Side-chain recognition between a nanobody and a Sulfobacillus acyl dehydratase

The target was an acyl dehydratase from Sulfobacillus, or possibly one domain of it: MFDRNFESFNVGDTYISSSRTIRPEDIDIFAEWSGDHYPLHTDETYAKSTRYGERILHGLGTLSISFGLIPLKAPEVIALYGLDHVRFLRPVTIGMAIHVRLVCTNLRHHEQGGIVQVHMTTEDHDGNPLMSAEITMLMRRQS

The starting design was a nanobody: QVQLQESGGGLVQPGGSLRLSCAASGTDISDTLMGWYRQAPGKERELVASISIDDDTGYAESVEGRFTISRDNVKNTLYLQMNSLKPEDTAMYYCRDFDTGSWGQGTQVTVSS

Predicted starting complex, target first:
Amino acid sequence: MFDRNFESFNVGDTYISSSRTIRPEDIDIFAEWSGDHYPLHTDETYAKSTRYGERILHGLGTLSISFGLIPLKAPEVIALYGLDHVRFLRPVTIGMAIHVRLVCTNLRHHEQGGIVQVHMTTEDHDGNPLMSAEITMLMRRQS
Amino acid sequence: QVQLQESGGGLVQPGGSLRLSCAASGTDISDTLMGWYRQAPGKERELVASISIDDDTGYAESVEGRFTISRDNVKNTLYLQMNSLKPEDTAMYYCRDFDTGSWGQGTQVTVSS
């Protein structure tokens, strides 16, 4: 998706990523790296007592993995300019296969490049939404 | 439950205008990205216009300058003003709430002489 210059984008452009299966170590790595050791994610006994019944991936872990499924190309990407309206819709559990669906919703010129806005949905194998977000990328302009 | 009802479609001559409406319930359209999609026979649905919570609008190249998306937050209703209609604008038009991924039932627009 973000592997080309600003002028190559059209509103309505879509991208569907490959799938990634969530492993226990994905949760453990995110908890260790981020410092978020809330027991819903890290304590199997505690998680079993909750309405979720098992450990779930951090919402921000889902966001991070989801962004990692999107192709980025240097030097076309200048910056991740913003994230807006992030929603965590369903729990993401161990063994779930997830992928992202993007649609370009807006394009505008910016002094430092081109602004590309996309709607991201992270979905399970059946296409059920797990999370959504509005991504704003600052992209390189041609000349 | 989110419910979206499109209306305002019909038969119109080339160069004519239509205004589509999408009445929403079970969601607040001021707090979500909303869009209009269309689907011509034998084609996939395509996004033609979007409006963000900050009223930023985006348009497909094929409709830019001719279509205008807007909303009335008091009536919880999304609009698409379609001007200078062409035969290639003939399609079923759908309203979408991007937060839930919900679709309306659609309203048919037919541009024919």
């Amino acid at each position: 998706m973000f592997d080309r210059n600003f002028e190559s984008f059209n509103v309505g452009d879509t991208y569907i990523s490959s799938s990634r299966t969530i492993r226990p170590e994905d949760i453990d790595i995110f908890a260790e790296w981020s410092g978020d050791h809330y027991p819903l994610h890290t304590d199997e006994t505690y998680a079993k007592s909750t309405r979720y019944g098992e450990r779930i991936l951090h919402g921000l872990g889902t966001l991070s993995i989801s962004f990692g499924l999107i192709p980025l190309k240097a030097p076309e990407v200048i910056a991740l300019y913003g994230l807006d309206h992030v929603r965590f819709l369903r729990p993401v559990t161990i063994g779930m296969a997830i992928h992202v669906r993007l649609v370009c919703t807006n394009l505008r010129h910016h002094e430092q490049g081109g602004i590309v806005q996309v709607h991201m949905t992270t979905e399970d194998h059946d296409g059920n939404p797990l999370m959504s977000a509005e991504i704003t990328m600052l992209m390189r302009r041609q000349s | 439950q989110v419910q979206l009802q499109e209306s305002g479609g019909g038969l119109v001559q080339p160069g004519g205008s239509l205004r589509l409406s999408c009445a929403a319930s079970g969601t607040d359209i001021s707090d979500t990205l909303m869009g209009w999609y269309r689907q011509a026979p034998g084609k996939e649905r395509e996004l033609v216009a979007s409006i963000s919570i900050d009223d930023d609008t985006g348009y497909a190249e094929s409709v830019e300058g001719r279509f205008t998306i807007s909303r009335d937050n008091v009536k919880n209703t999304l609009y698409l003003q379609m001007n200078s209609l062409k035969p290639e604008d003939t399609a079923m038009y759908y309203c979408r709430d991007f937060d839930t991924g919900s679709w309306g039932q659609g309203t048919q627009v037919t541009v024919s002489s």

All structures and effects described here are unverified predictions from a structural model. Residues are numbered sequentially along each chain, without an antibody numbering scheme.

The nanobody sat against the target's strands and neighbouring loops. In CDR1, the Asp31 backbone hydrogen-bonded to target His85, and Leu33 rested on target Thr105, His119 and Glu134. Framework Leu47 covered target Val11, Gly12 and Thr105, while Ser50 of CDR2 bonded to the backbone of that threonine. In CDR3, Phe98 met target His119 through packing and a backbone hydrogen bond, and Asp99 bonded to target His85. Each trial altered the best design so far, called the reference. All substitutions were in the binder.

Trial 1. In the Ile53Ala variant, the predicted interaction with the target was strengthened. This CDR2 position only grazed target His85 with either side chain, while binder Leu47 gained contact with target Val103. Shedding a branched side chain that contributed little may have let the binder settle more closely. The variant became the reference.

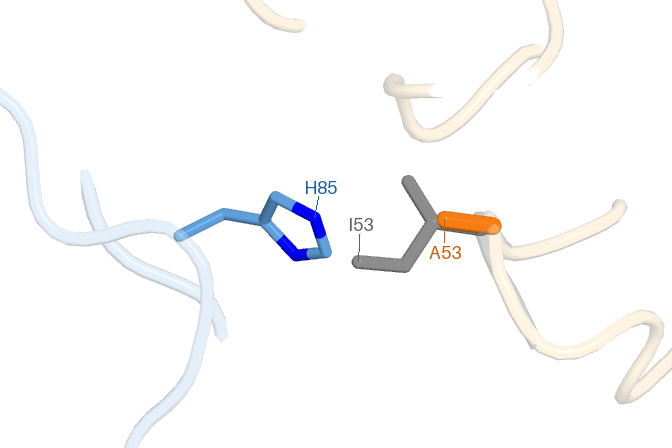
Ile53Ala beside target His85, with the old side chain gray, the new one orange and target residues blue. The close-ups each come from a single predicted structure, whose polar contacts are dashed; the text follows the consensus of the predictions, so the two can differ.

Trial 2. The Phe98Leu variant's predicted affinity was far lower than the reference's. The CDR3 ring had spanned target Val103, Thr105 and His119, whereas leucine reached only His119, with packing and a backbone hydrogen bond. Binder Leu33 also left target Thr105. In this setting, the lost coverage apparently outweighed a new salt bridge from binder Asp31 to target Arg87.

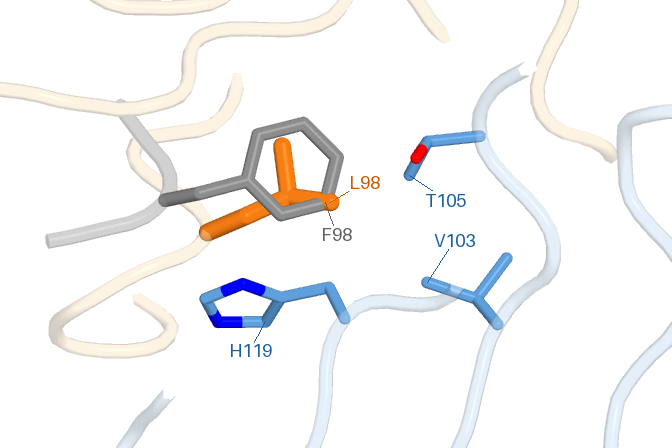
Phe98Leu with target Val103, Thr105 and His119.

Trial 3. The model suggested that Leu33Pro left affinity higher than before. Proline kept target His119 and Glu134 and exchanged Thr105 for His85. Binder Ala53 now packed against target His85 and formed a backbone hydrogen bond to Glu134, and binder Asp31 paired with target Arg87, although binder Leu47 lost target Val103 and Thr105. The compact, rigid ring plausibly seated CDR1 and CDR2 together. Pro33 was carried forward.

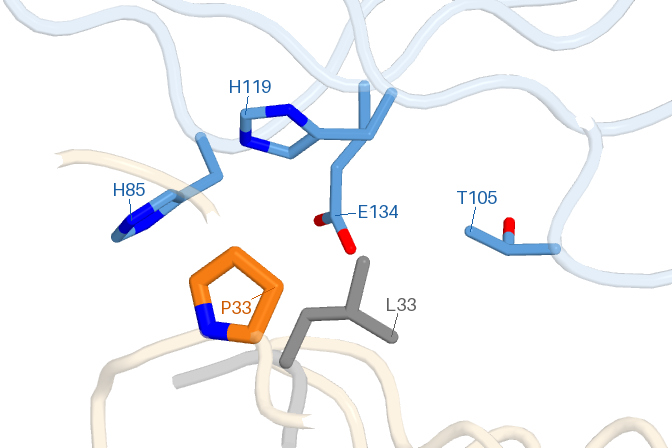
Leu33Pro with target His85, Thr105, His119 and Glu134.

Trial 4. For Gly58Ala, the computed binding showed a large loss relative to the reference. This CDR2 glycine had just brushed target Thr105 and Asn106. The added methyl pressed on Asn106, but binder Thr57 lost its backbone bond to that residue, binder Pro33 left target Glu134, and binder Arg96 approached the like-charged target Arg101. Even a small side chain seemed to displace the binder.

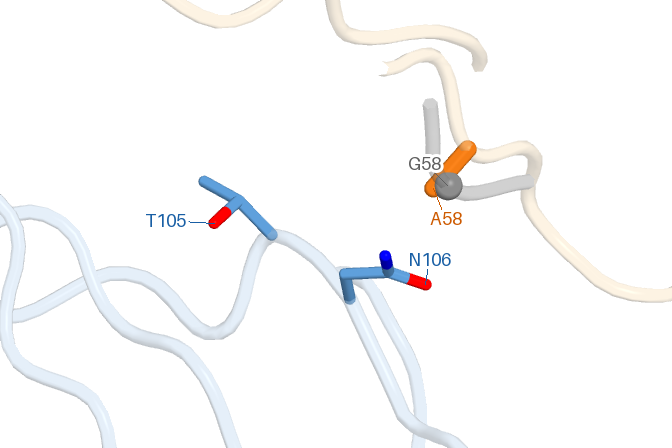
Gly58Ala with target Thr105 and Asn106.

Trial 5. Pro33Leu, Ala53Pro, Asp56Asn and Phe98Leu together were predicted to be a large regression. Both leucines packed only on target His119, and Asn56 remained peripheral. Pro53, which has no amide hydrogen to donate, lost the backbone bond to target Glu134. Binder Thr57 lost its bond to target Asn106, and binder Asp99 its bonds to target His119 and Ser132. No single substitution could be assigned the blame.

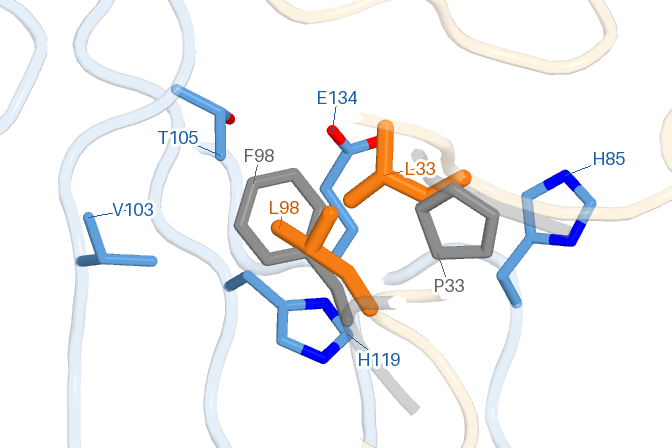
Phe98Leu and Pro33Leu with target His85, Val103, Thr105, His119 and Glu134.

Trial 6. Gly58Phe was likely a major setback. The model could not place the variant reliably, so its contacts were unknown. An aromatic ring probably could not fit where glycine had skimmed target Thr105 and Asn106.

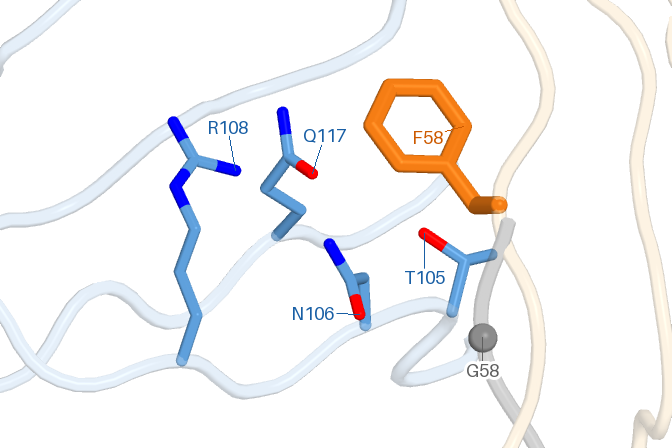
Gly58Phe with target Thr105, Asn106, Arg108 and Gln117.

Trial 7. In the Ser50Ala variant, the predicted interaction was essentially preserved. Alanine gave up the hydrogen bond to the backbone of target Thr105 but still packed against that residue, while binder Leu47 lost target Val11. The hydroxyl thus appeared dispensable. The reference was unchanged.

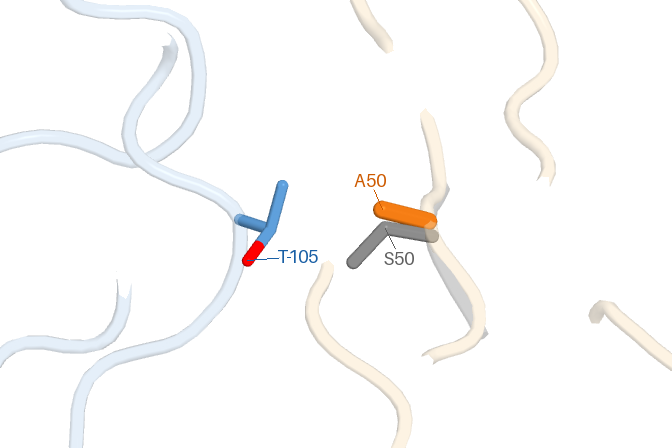
Ser50Ala with target Thr105.

Trial 8. With Ser50Ala, Asp54Ala, Phe98Leu and Thr100Leu combined, predicted affinity was higher than the reference's. Ala54 had no stable target contact, but it removed a CDR2 carboxylate from beside target Asp84, plausibly relieving repulsion. Leu100 in CDR3 lightly touched target Leu89 as well as Pro129, which threonine had already brushed. Ala50 stayed on target Thr105, and Leu98 kept only His119. Binder Leu47 lost target Val11, and binder Thr57 its bond to target Asn106. The credit could not be divided, but Leu98, unfavourable in trial 2, was evidently acceptable in this context. All four substitutions were carried forward.

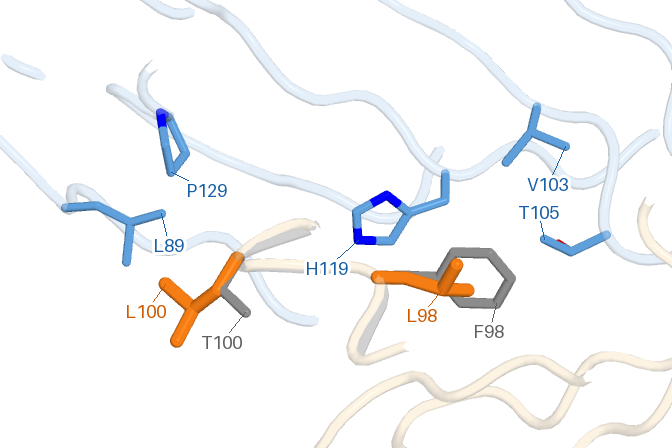
Phe98Leu and Thr100Leu with target Leu89, Val103, Thr105, His119 and Pro129.

Trial 9. The model suggested that Asp56Glu left affinity about where it was. The CDR2 aspartate had only skirted target Asn106 and Gln117, and the longer glutamate hydrogen-bonded to Gln117. A peripheral bond competing with water may have been worth little. Asp56 was retained.

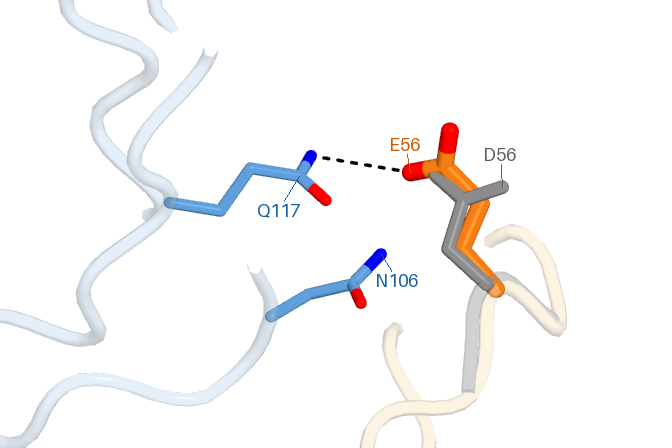
Asp56Glu with target Asn106 and Gln117.

Trial 10. For Pro33Leu, the computed result was a large loss of binding. Leucine held target His119 but surrendered His85 and Glu134. Binder Ala53 lost its backbone bond to target Glu134, and binder Asp99 its bond to target His85. Mirroring trial 3, this suggested that proline supported contacts beyond its own.

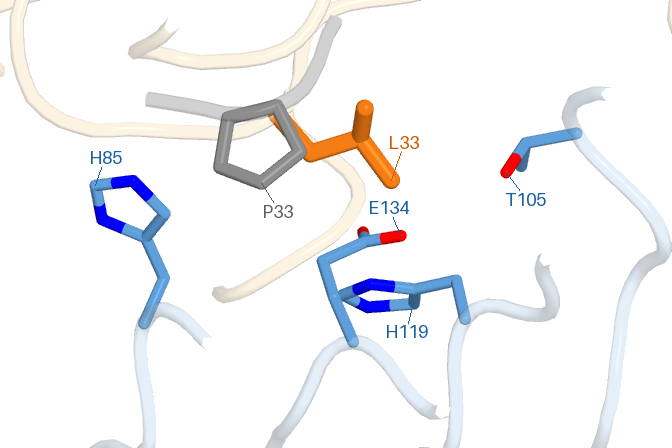
Pro33Leu with target His85, Thr105, His119 and Glu134.

Trial 11. Leu98Gly was modelled as a steep regression from the reference. A backbone hydrogen bond replaced the side-chain packing on target His119. Binder Asp99 shifted against target His85, losing its bond to His119 and its packing on Ser132. Glycine probably left the histidine uncovered and CDR3 looser.

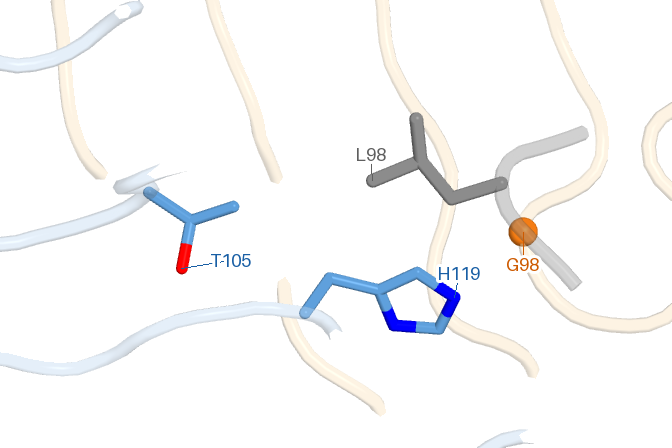
Leu98Gly with target Thr105 and His119.

Trial 12. Ser52Pro was likely a severe setback. Both residues made only glancing contact with target Glu134, but binder Asp31 lost its backbone bond to target His85. Proline may have strained CDR2, though the contacts did not fully explain so large an effect.

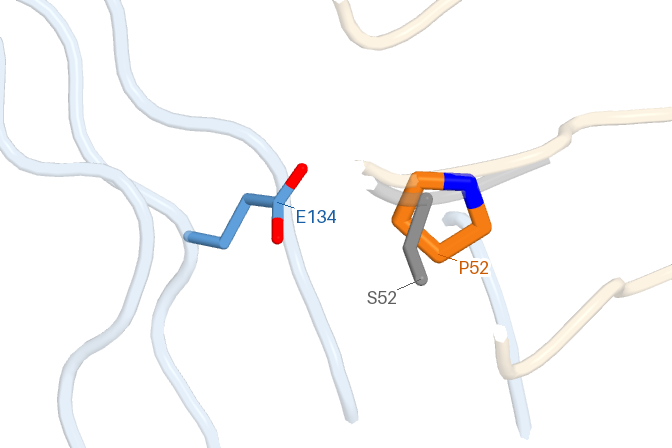
Ser52Pro with target Glu134.

Trial 13. In the variant carrying Ser52Tyr, Asp56Asn, Leu98Tyr and Asp99Thr, the predicted interaction was greatly weakened. No dependable binding geometry emerged. The changes introduced two bulky rings and removed the aspartate that had bonded to target His85, His119 and Ser132, but their effects could not be separated.

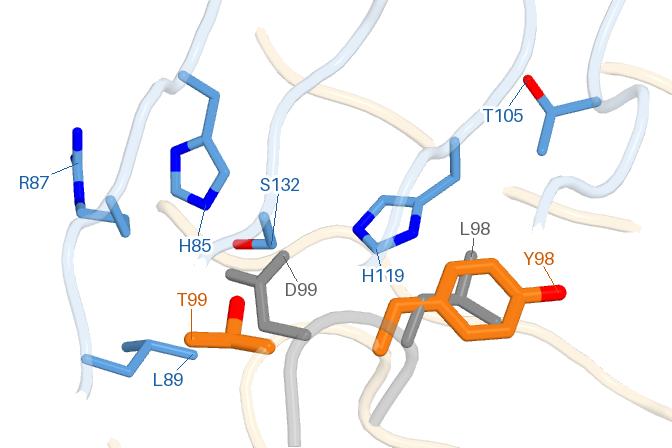
Asp99Thr and Leu98Tyr, laid onto the earlier design's pose, with target His85, Arg87, Leu89, Thr105, His119 and Ser132.

Trial 14. Gly58Ala, tried on the newer reference, gave a far lower predicted affinity. Alanine again pressed on target Asn106, and binder Arg96 again neared target Arg101. New contacts from binder Leu47 to target Val103 and from the binder's Leu98 backbone to target Thr121 did not compensate. The position seemed to leave no room for a side chain.

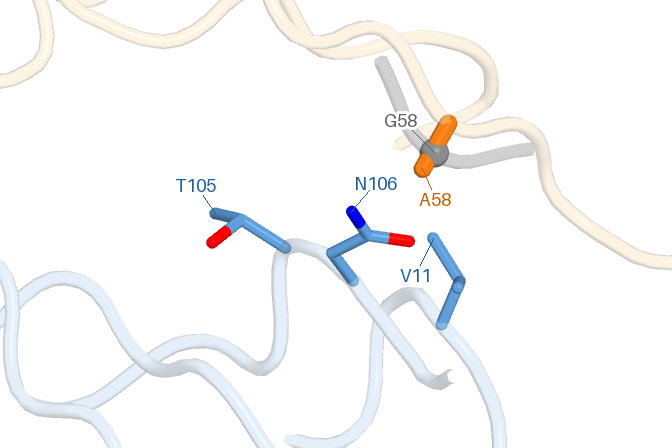
Gly58Ala with target Val11, Thr105 and Asn106.

Trial 15. The model suggested that Asp99Pro left affinity roughly unchanged. Hydrogen bonds to target His85, His119 and Ser132 gave way to packing on His119, and binder Leu47 gained target Val103 and Thr105. Nonpolar contact and a stiffer loop perhaps balanced the lost polar network. Asp99 was retained.

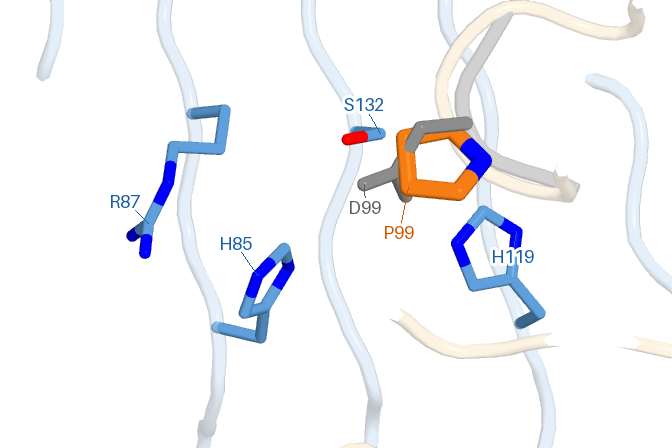
Asp99Pro with target His85, Arg87, His119 and Ser132.

Trial 16. For Pro33Arg, the computed result was a large loss relative to the reference, and no credible complex was obtained. Although target Glu134 offered an opposite charge, the long, flexible arginine probably could not occupy proline's snug site among target His85, His119 and Glu134.

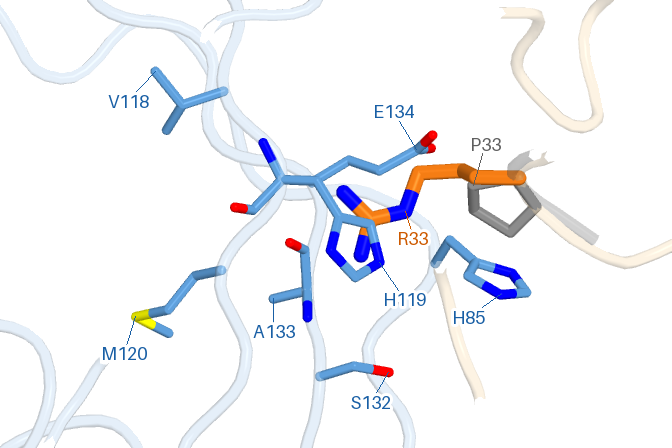
Pro33Arg, laid onto the earlier design's pose, with target His85, Val118, His119, Met120, Ser132, Ala133 and Glu134.

Trial 17. Pro33Leu, Ser52Asn, Thr57Ile and Leu98Phe together were a predicted regression. Leu33 again held only target His119, and binder Ala53 lost target His85 and Glu134. On the other hand, Asn52 bonded to target Glu134, Phe98 covered target Thr105 and His119, and Ile57 grazed target Thr105 and Asn106. These contacts may have softened the loss, which was smaller than with Pro33Leu alone.

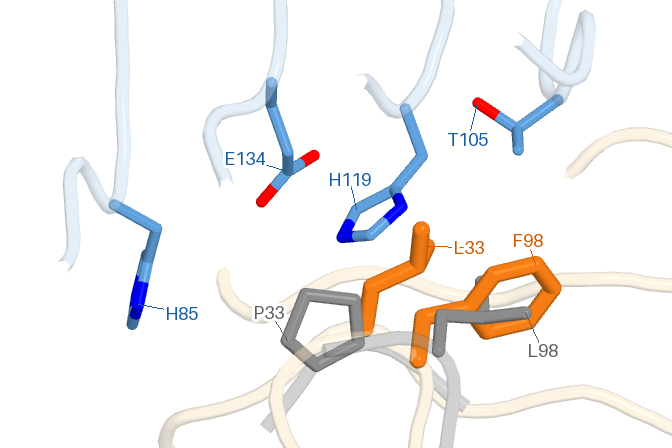
Pro33Leu and Leu98Phe with target His85, Thr105, His119 and Glu134.

The best design overall came from trial 8 and carried Leu33Pro, Ser50Ala, Ile53Ala, Asp54Ala, Phe98Leu and Thr100Leu. Its interface was modelled with confidence, and its predicted binding was far better than that of the starting design.

Its sequence was: QVQLQESGGGLVQPGGSLRLSCAASGTDISDTPMGWYRQAPGKERELVAAISAADDTGYAESVEGRFTISRDNVKNTLYLQMNSLKPEDTAMYYCRDLDLGSWGQGTQVTVSS

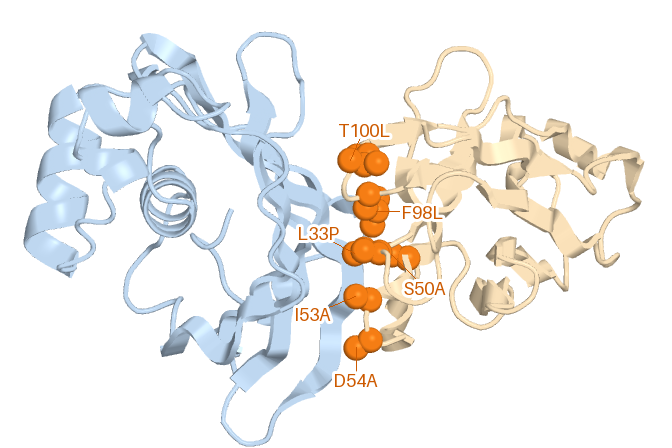
The final complex, with the target pale blue, the binder pale orange and the side chains that differ from the start as orange spheres.

The predictions favored a compact fit around target His85, His119 and Glu134. On the binder, that meant proline at 33 against all three, alanine at 53 with its backbone bonded to Glu134, and the Asp31 backbone bonded to His85. Position 98 needed a hydrophobic side chain over target His119, with phenylalanine or leucine suiting different backgrounds. Position 99 accepted either a hydrogen-bonding aspartate or a packing proline, and position 50 either serine or alanine against target Thr105. An uncharged residue at 54, near target Asp84, and leucine at 100 were supported only in combination. The predictions argued against longer side chains at 33, proline at 52, glycine at 98, and replacing Gly58 with even an alanine.